The target is a bacterial toxin of the RelE/ParE family, part of a type II toxin-antitoxin system. The site is a mostly helical surface formed by its C-terminal region, with a small contribution from near the N-terminus.

Target sequence: MRVFKTRTFQRWAAKSGVTDAMLRDVIAQMERGLIDVDLGGHLYKQRVALPGRGKSGSTRTIIATRFVDVLFFLYGFEKNDRDNISAKELALYRRLAHELLDMNDMQIVAALGKQILTEVSR

The binder is an antibody Fv, starting from: VH: QVQLVQSGAEVKKPGASVKVSCKASGYTFTVDEIHWVRQAPGQGLEWMGYIDPYDGGTNYHQNFKDRVTMTRDTSISTAYMELSRLRSDDTAVYYCARLLAILFSPLGFDPWGQGTTVTVSS VL: DIVMSQSPSSLSASVGDRVTITCKSSQSLLQSDRRVNSLAWYQQKPGKSPKLLIYWADSRQSGVPDRFSGSGSGTDFTLTISSLQPEDFATYYCQQDYSGVTFGQGTKLEIK

All structures and binding outcomes described here are computational predictions, and none has been measured experimentally. Numbering is sequential along each chain. Binder residues carry the prefix VH or VL, and residues without a prefix belong to the target. Each trial ranks a variant with one swap against the current lead, initially the starting design.

## Trial 1: VH position 32

VH p.Asp32Tyr replaces an aspartate lying close to the like-charged Glu99 of the target. The swap is expected to enhance affinity greatly, and the variant becomes the current lead. VH Tyr32 rests against Glu99 and hydrogen-bonds to Asp102. The gain probably reflects both relief of charge repulsion and a neutral hydroxyl that suits this acidic patch.

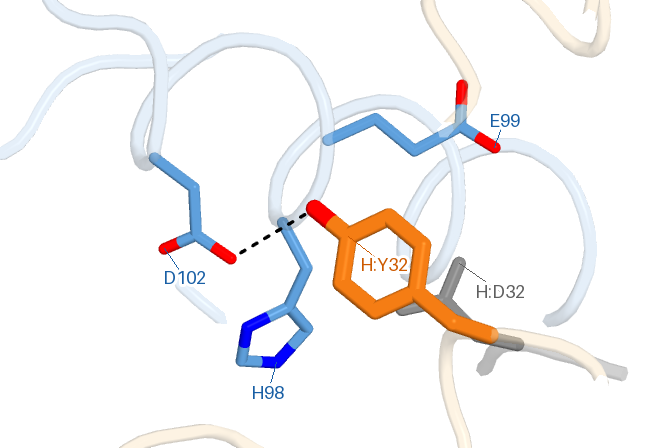
VH p.Asp32Tyr, with the old side chain in gray, the new one in orange, and target His98, Glu99 and Asp102 in blue. Here and below, any dashes link polar atoms that lie close in one sampled model; the text counts only contacts that most of the models share.

## Trial 2: VH position 54

VH p.Tyr54Asp removes a ring that lies against Arg95. Predicted affinity is essentially unchanged, so the current lead stands. VH Asp54 only grazes Arg95 and forms no salt bridge, which suggests that the ring's contact contributes little.

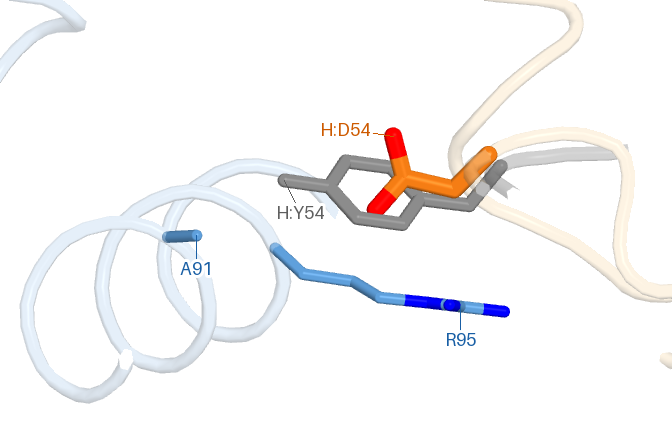
VH p.Tyr54Asp beside target Ala91 and Arg95.

## Trial 3: VH position 31

VH p.Val31Leu lengthens a residue that contacts His98 and hydrogen-bonds to Arg95 through its backbone. This is expected to reduce affinity, and valine is retained. The leucine touches both target residues but loses the backbone bond. VH Tyr32 also loses its contacts with Glu99 and Asp102, and VL Arg35 its packing against Arg7. The longer side chain may shift CDR-H1 out of its hydrogen-bonding position.

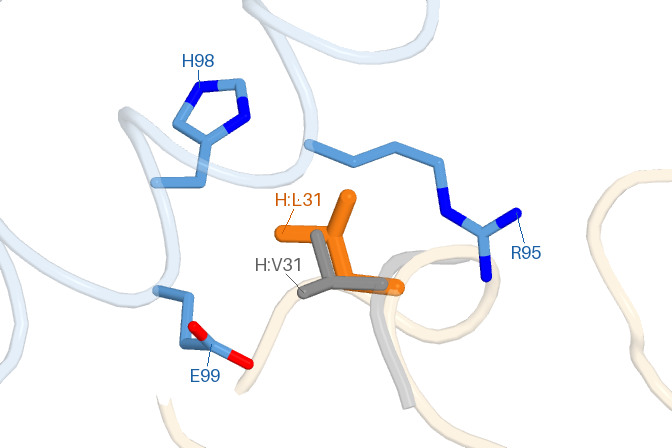
VH p.Val31Leu with target Arg95, His98 and Glu99.

## Trial 4: VH position 104

In CDR-H3, VH p.Phe104Gln replaces a residue that sits against Leu92 and Leu96 and makes a backbone hydrogen bond to Glu99. Enhanced affinity is expected, and the swap is carried forward. Glutamine preserves these contacts and adds a side-chain hydrogen bond to Glu99, while VH Tyr54 loses its packing with Arg95 and VL Arg35 with Lys114. A slimmer, flexible side chain may fit this helix face better than a ring, so the new bond need not be the cause.

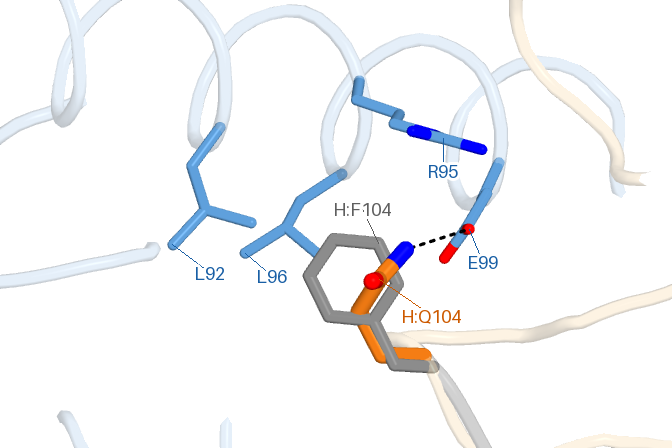
VH p.Phe104Gln facing target Leu92, Arg95, Leu96 and Glu99.

## Trial 5: VH position 102

VH p.Ile102Arg exchanges an isoleucine in contact with Met103. The swap is expected to reduce affinity sharply and is set aside. The variant cannot be placed reliably on the target, so its contacts are unknown. Plausibly, a long charged side chain is hard to accommodate against the nonpolar methionine.

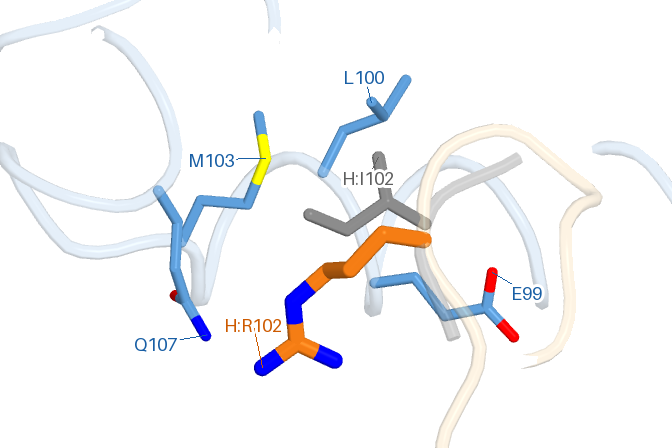
VH p.Ile102Arg with target Glu99, Leu100, Met103 and Gln107.

## Trial 6: VL position 58

VL p.Asp58Gln alters a CDR-L2 residue that forms a salt bridge with Lys114. A large reduction in affinity is predicted, and aspartate stays. The glutamine finds no lasting partner, although VH Leu103 gains contact with Ile116. A neutral amide cannot balance the lysine's charge, making the lost salt bridge the likely cause.

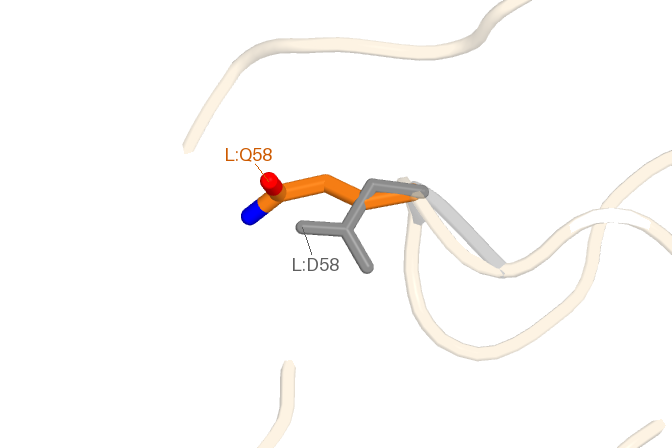
VL p.Asp58Gln, with the old binder overlaid on the new pose and no target residue near enough to draw.

## Trial 7: VL position 34

VL p.Arg34His replaces an arginine that lightly brushes Lys114 and Ile116. Affinity is expected to stay much the same, and the swap is not adopted. Histidine makes no persistent contact with the target, consistent with a peripheral position.

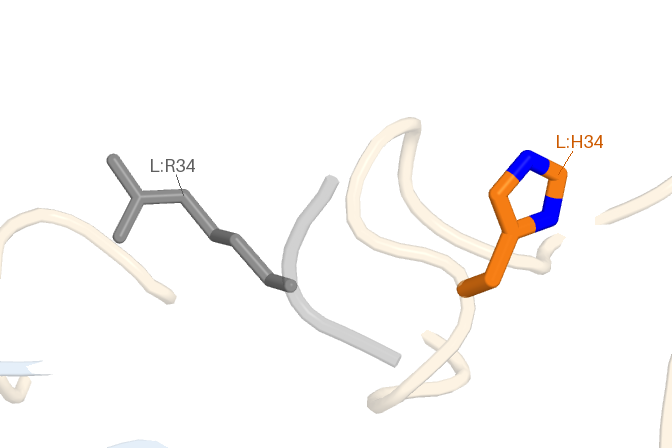
VL p.Arg34His, with the old binder superposed on the new pose and no target residue within drawing range.

## Trial 8: VH position 104

VH p.Gln104Gly removes a side chain that contacts Leu92 and Leu96 and hydrogen-bonds to Glu99. No appreciable change in affinity is predicted, and the current lead keeps glutamine. With glycine, only the backbone bond to Glu99 remains. Glutamine's advantage over phenylalanine therefore seems to owe more to shedding the ring than to its own side-chain contacts.

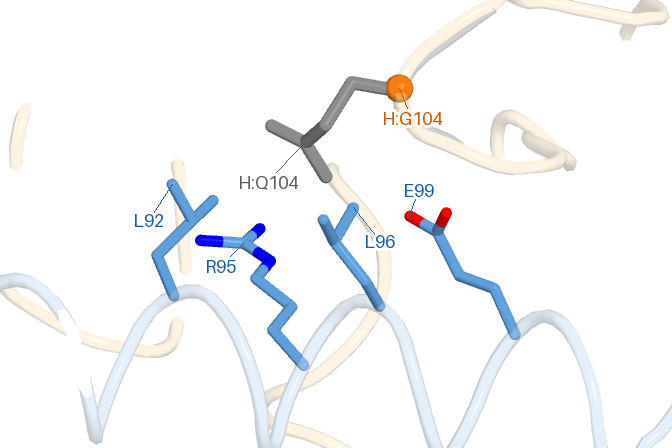
VH p.Gln104Gly opposite target Leu92, Arg95, Leu96 and Glu99.

## Trial 9: VH position 107

VH p.Leu107Arg changes a leucine in marginal contact with the target's Gln107. It is expected to reduce affinity substantially and is dropped. The arginine lies more fully against Gln107, VH Leu103 gains contact with Ile116, and VL Trp56 with Ala111. However, VH Tyr32 loses its bond to Asp102, and VH Gln104 loses both its Leu96 contact and its backbone bond to Glu99. Accommodating arginine appears to unsettle the central interactions.

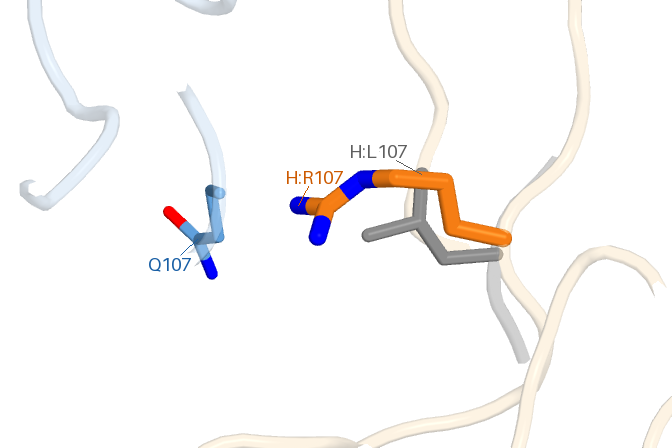
VH p.Leu107Arg next to target Gln107.

## Trial 10: VL position 60

VL p.Arg60His affects a residue that just reaches Met106. Modelled affinity holds about level, leaving the current lead in place. Histidine touches Met106 just as faintly, so neither side chain seems to contribute much.

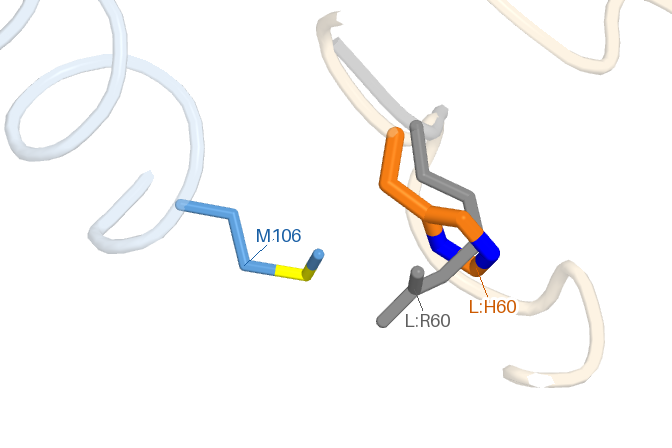
VL p.Arg60His near target Met106.

## Trial 11: VH position 104

VH p.Gln104Trp replaces the glutamine that contacts Leu92 and Leu96 and bonds to Glu99 through both backbone and side chain. Affinity is expected to fall steeply, and the swap is not kept. Of these contacts, tryptophan retains only Leu92. Elsewhere, VH Tyr54 gains packing with Arg95, and VH Leu103 with Ile116 and Leu117. The bulky indole probably keeps the loop from seating against Glu99.

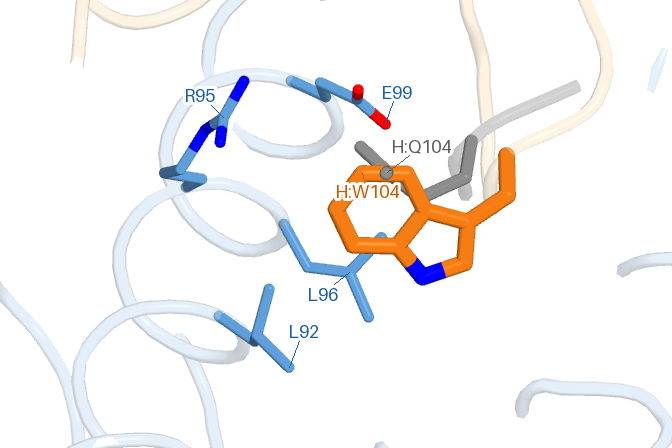
VH p.Gln104Trp alongside target Leu92, Arg95, Leu96 and Glu99.

## Trial 12: VL position 35

VL p.Arg35Lys exchanges an arginine that touches and hydrogen-bonds to Gln115 while lying near the like-charged Arg7. The predicted effect on affinity is negligible, and arginine remains. Lysine keeps the hydrogen bond but loses the packing and the close approach to Arg7, changes that may be minor or may offset each other.

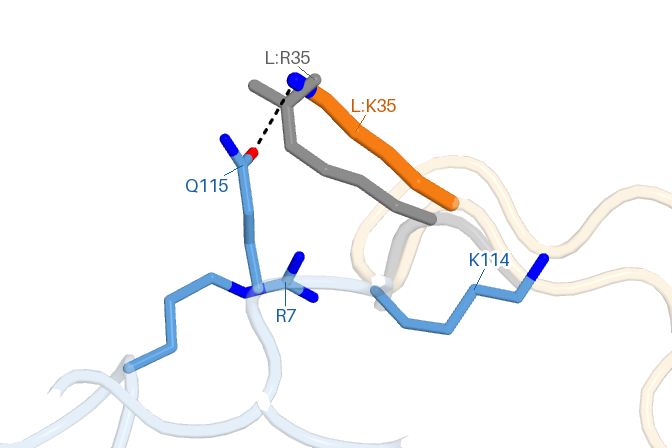
VL p.Arg35Lys with target Arg7, Lys114 and Gln115.

## Trial 13: VH position 103

VH p.Leu103His replaces a leucine nestled among Thr6, Leu96 and Leu100, its backbone bonded to Glu99. The swap is expected to reduce affinity, so leucine stays. Histidine keeps Thr6 and the backbone bond but loses both target leucines, while VH Ile102 gains contact with Gln107. A polar ring is probably a poorer match for this largely hydrophobic patch.

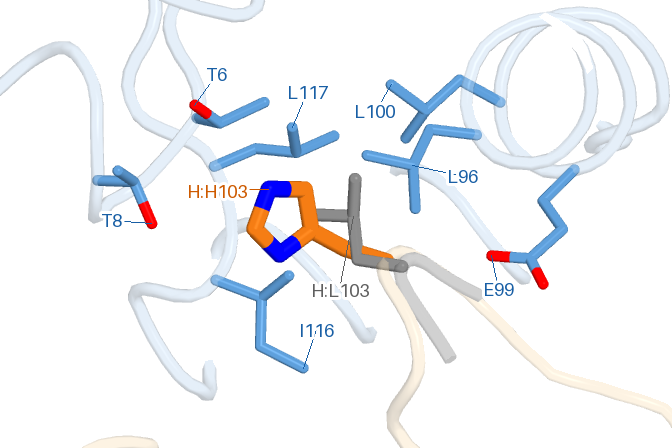
VH p.Leu103His among target residues including Thr6, Leu96, Glu99 and Leu100.

## Trial 14: VH position 105

VH p.Ser105Lys changes a serine with no consistent target contact. This swap is expected to enhance affinity and joins the current lead. The lysine lies against Ile116. In addition, VL Arg35 gains contact with Ile116 and VH Ile102 with Gln107, although VH Leu103 loses Leu96. No salt bridge appears, so the benefit may come from lysine's long aliphatic stem reaching a surface that serine cannot.

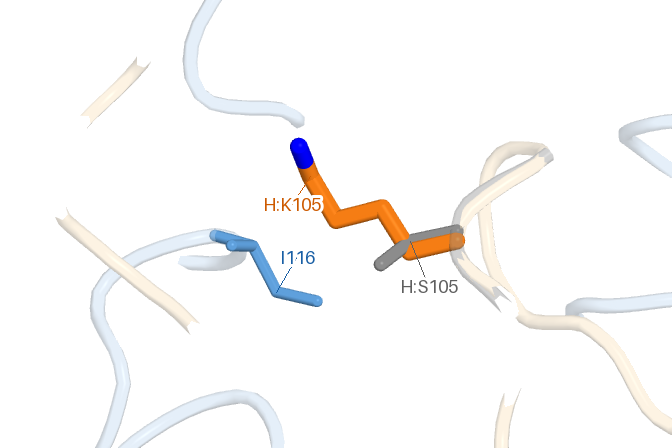
VH p.Ser105Lys beside target Ile116.

## Trial 15: VH position 104

VH p.Gln104Tyr replaces a glutamine that now contacts Leu96 and holds both of its hydrogen bonds to Glu99. Reduced affinity is expected, and glutamine is retained. Tyrosine lies against Leu92 and Leu96 but makes neither bond. VH Leu103 regains Leu96, while VH Ile102 loses Gln107. As with phenylalanine and tryptophan, aromatic bulk seems to fit poorly here.

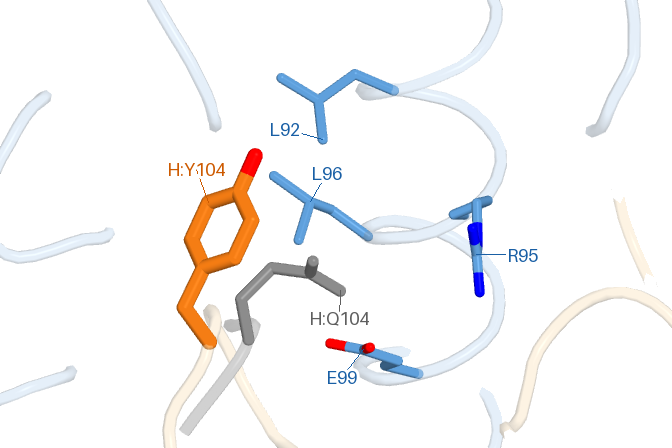
VH p.Gln104Tyr with target Leu92, Arg95, Leu96 and Glu99.

## Trial 16: VL position 62

VL p.Ser62Thr adds a methyl group to a residue hydrogen-bonded to Asn104. Computed affinity is comparable, and serine stays. Threonine preserves the bond and adds a contact with Met106 that apparently contributes little.

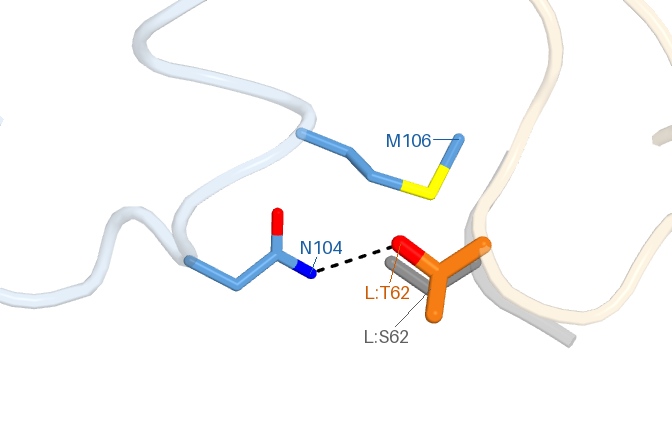
VL p.Ser62Thr near target Asn104 and Met106.

## Trial 17: VH position 28

VH p.Thr28Ser removes a methyl group from a residue resting against His98. The swap is expected to leave affinity about the same and is not taken up. Serine only skims His98, suggesting that this contact is dispensable.

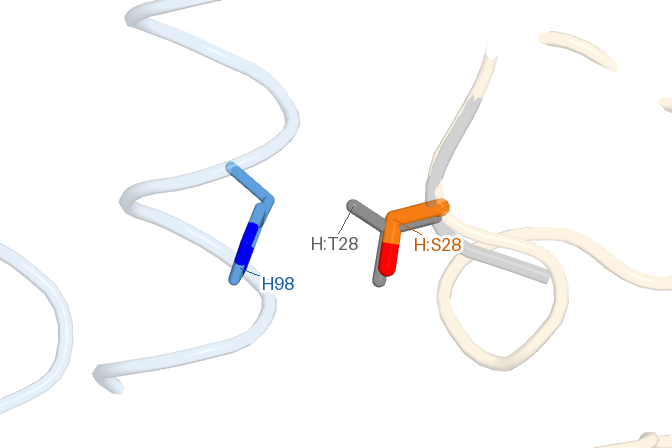
VH p.Thr28Ser next to target His98.

## The top-ranked design

The best variant carries VH p.Asp32Tyr + p.Phe104Gln + p.Ser105Lys, with VL unchanged. Together these swaps are expected to enhance affinity greatly over the starting design, and the interface is predicted with confidence.

Final sequence: VH: QVQLVQSGAEVKKPGASVKVSCKASGYTFTVYEIHWVRQAPGQGLEWMGYIDPYDGGTNYHQNFKDRVTMTRDTSISTAYMELSRLRSDDTAVYYCARLLAILQKPLGFDPWGQGTTVTVSS VL: DIVMSQSPSSLSASVGDRVTITCKSSQSLLQSDRRVNSLAWYQQKPGKSPKLLIYWADSRQSGVPDRFSGSGSGTDFTLTISSLQPEDFATYYCQQDYSGVTFGQGTKLEIK

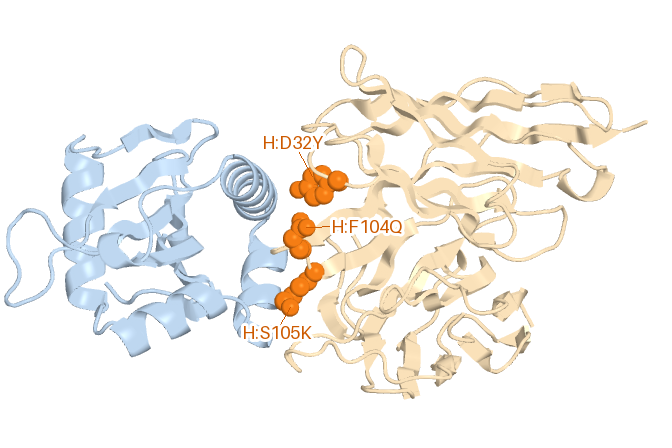
The whole final complex, with the target in pale blue, the binder in pale orange, and side chains that differ from the start as orange spheres.

## What the predictions favor

The predictions favor a binder centered on Glu99 and the nonpolar surface beside it. In CDR-H3, they prefer aliphatic VH Ile102 against Met103 and VH Leu103 against Thr6 and Leu100, with backbone bonds to Glu99 from VH positions 103 and 104. VH position 104 does best without an aromatic ring, glutamine and glycine ranking alike, and VH position 105 benefits from a side chain long enough to reach Ile116, here lysine.

Around this core, matching the target's charges appears important. Neutral VH Tyr32 suits the acidic Glu99 and Asp102, and VL Asp58 pairs with Lys114. VH Asp52 similarly pairs with Arg95, and VL Trp56 covers Ala110, Lys114 and Ile116, although no trial tests either.

The predictions disfavor an acid at VH position 32, loss of the acid at VL position 58, leucine in place of VH Val31, histidine at VH position 103, and arginine at VH position 102 or 107. VH positions 28 and 54 and VL positions 34, 35, 60 and 62 each tolerate the one swap tried. Extra packing does not appear to compensate when the central hydrogen bonds are disrupted.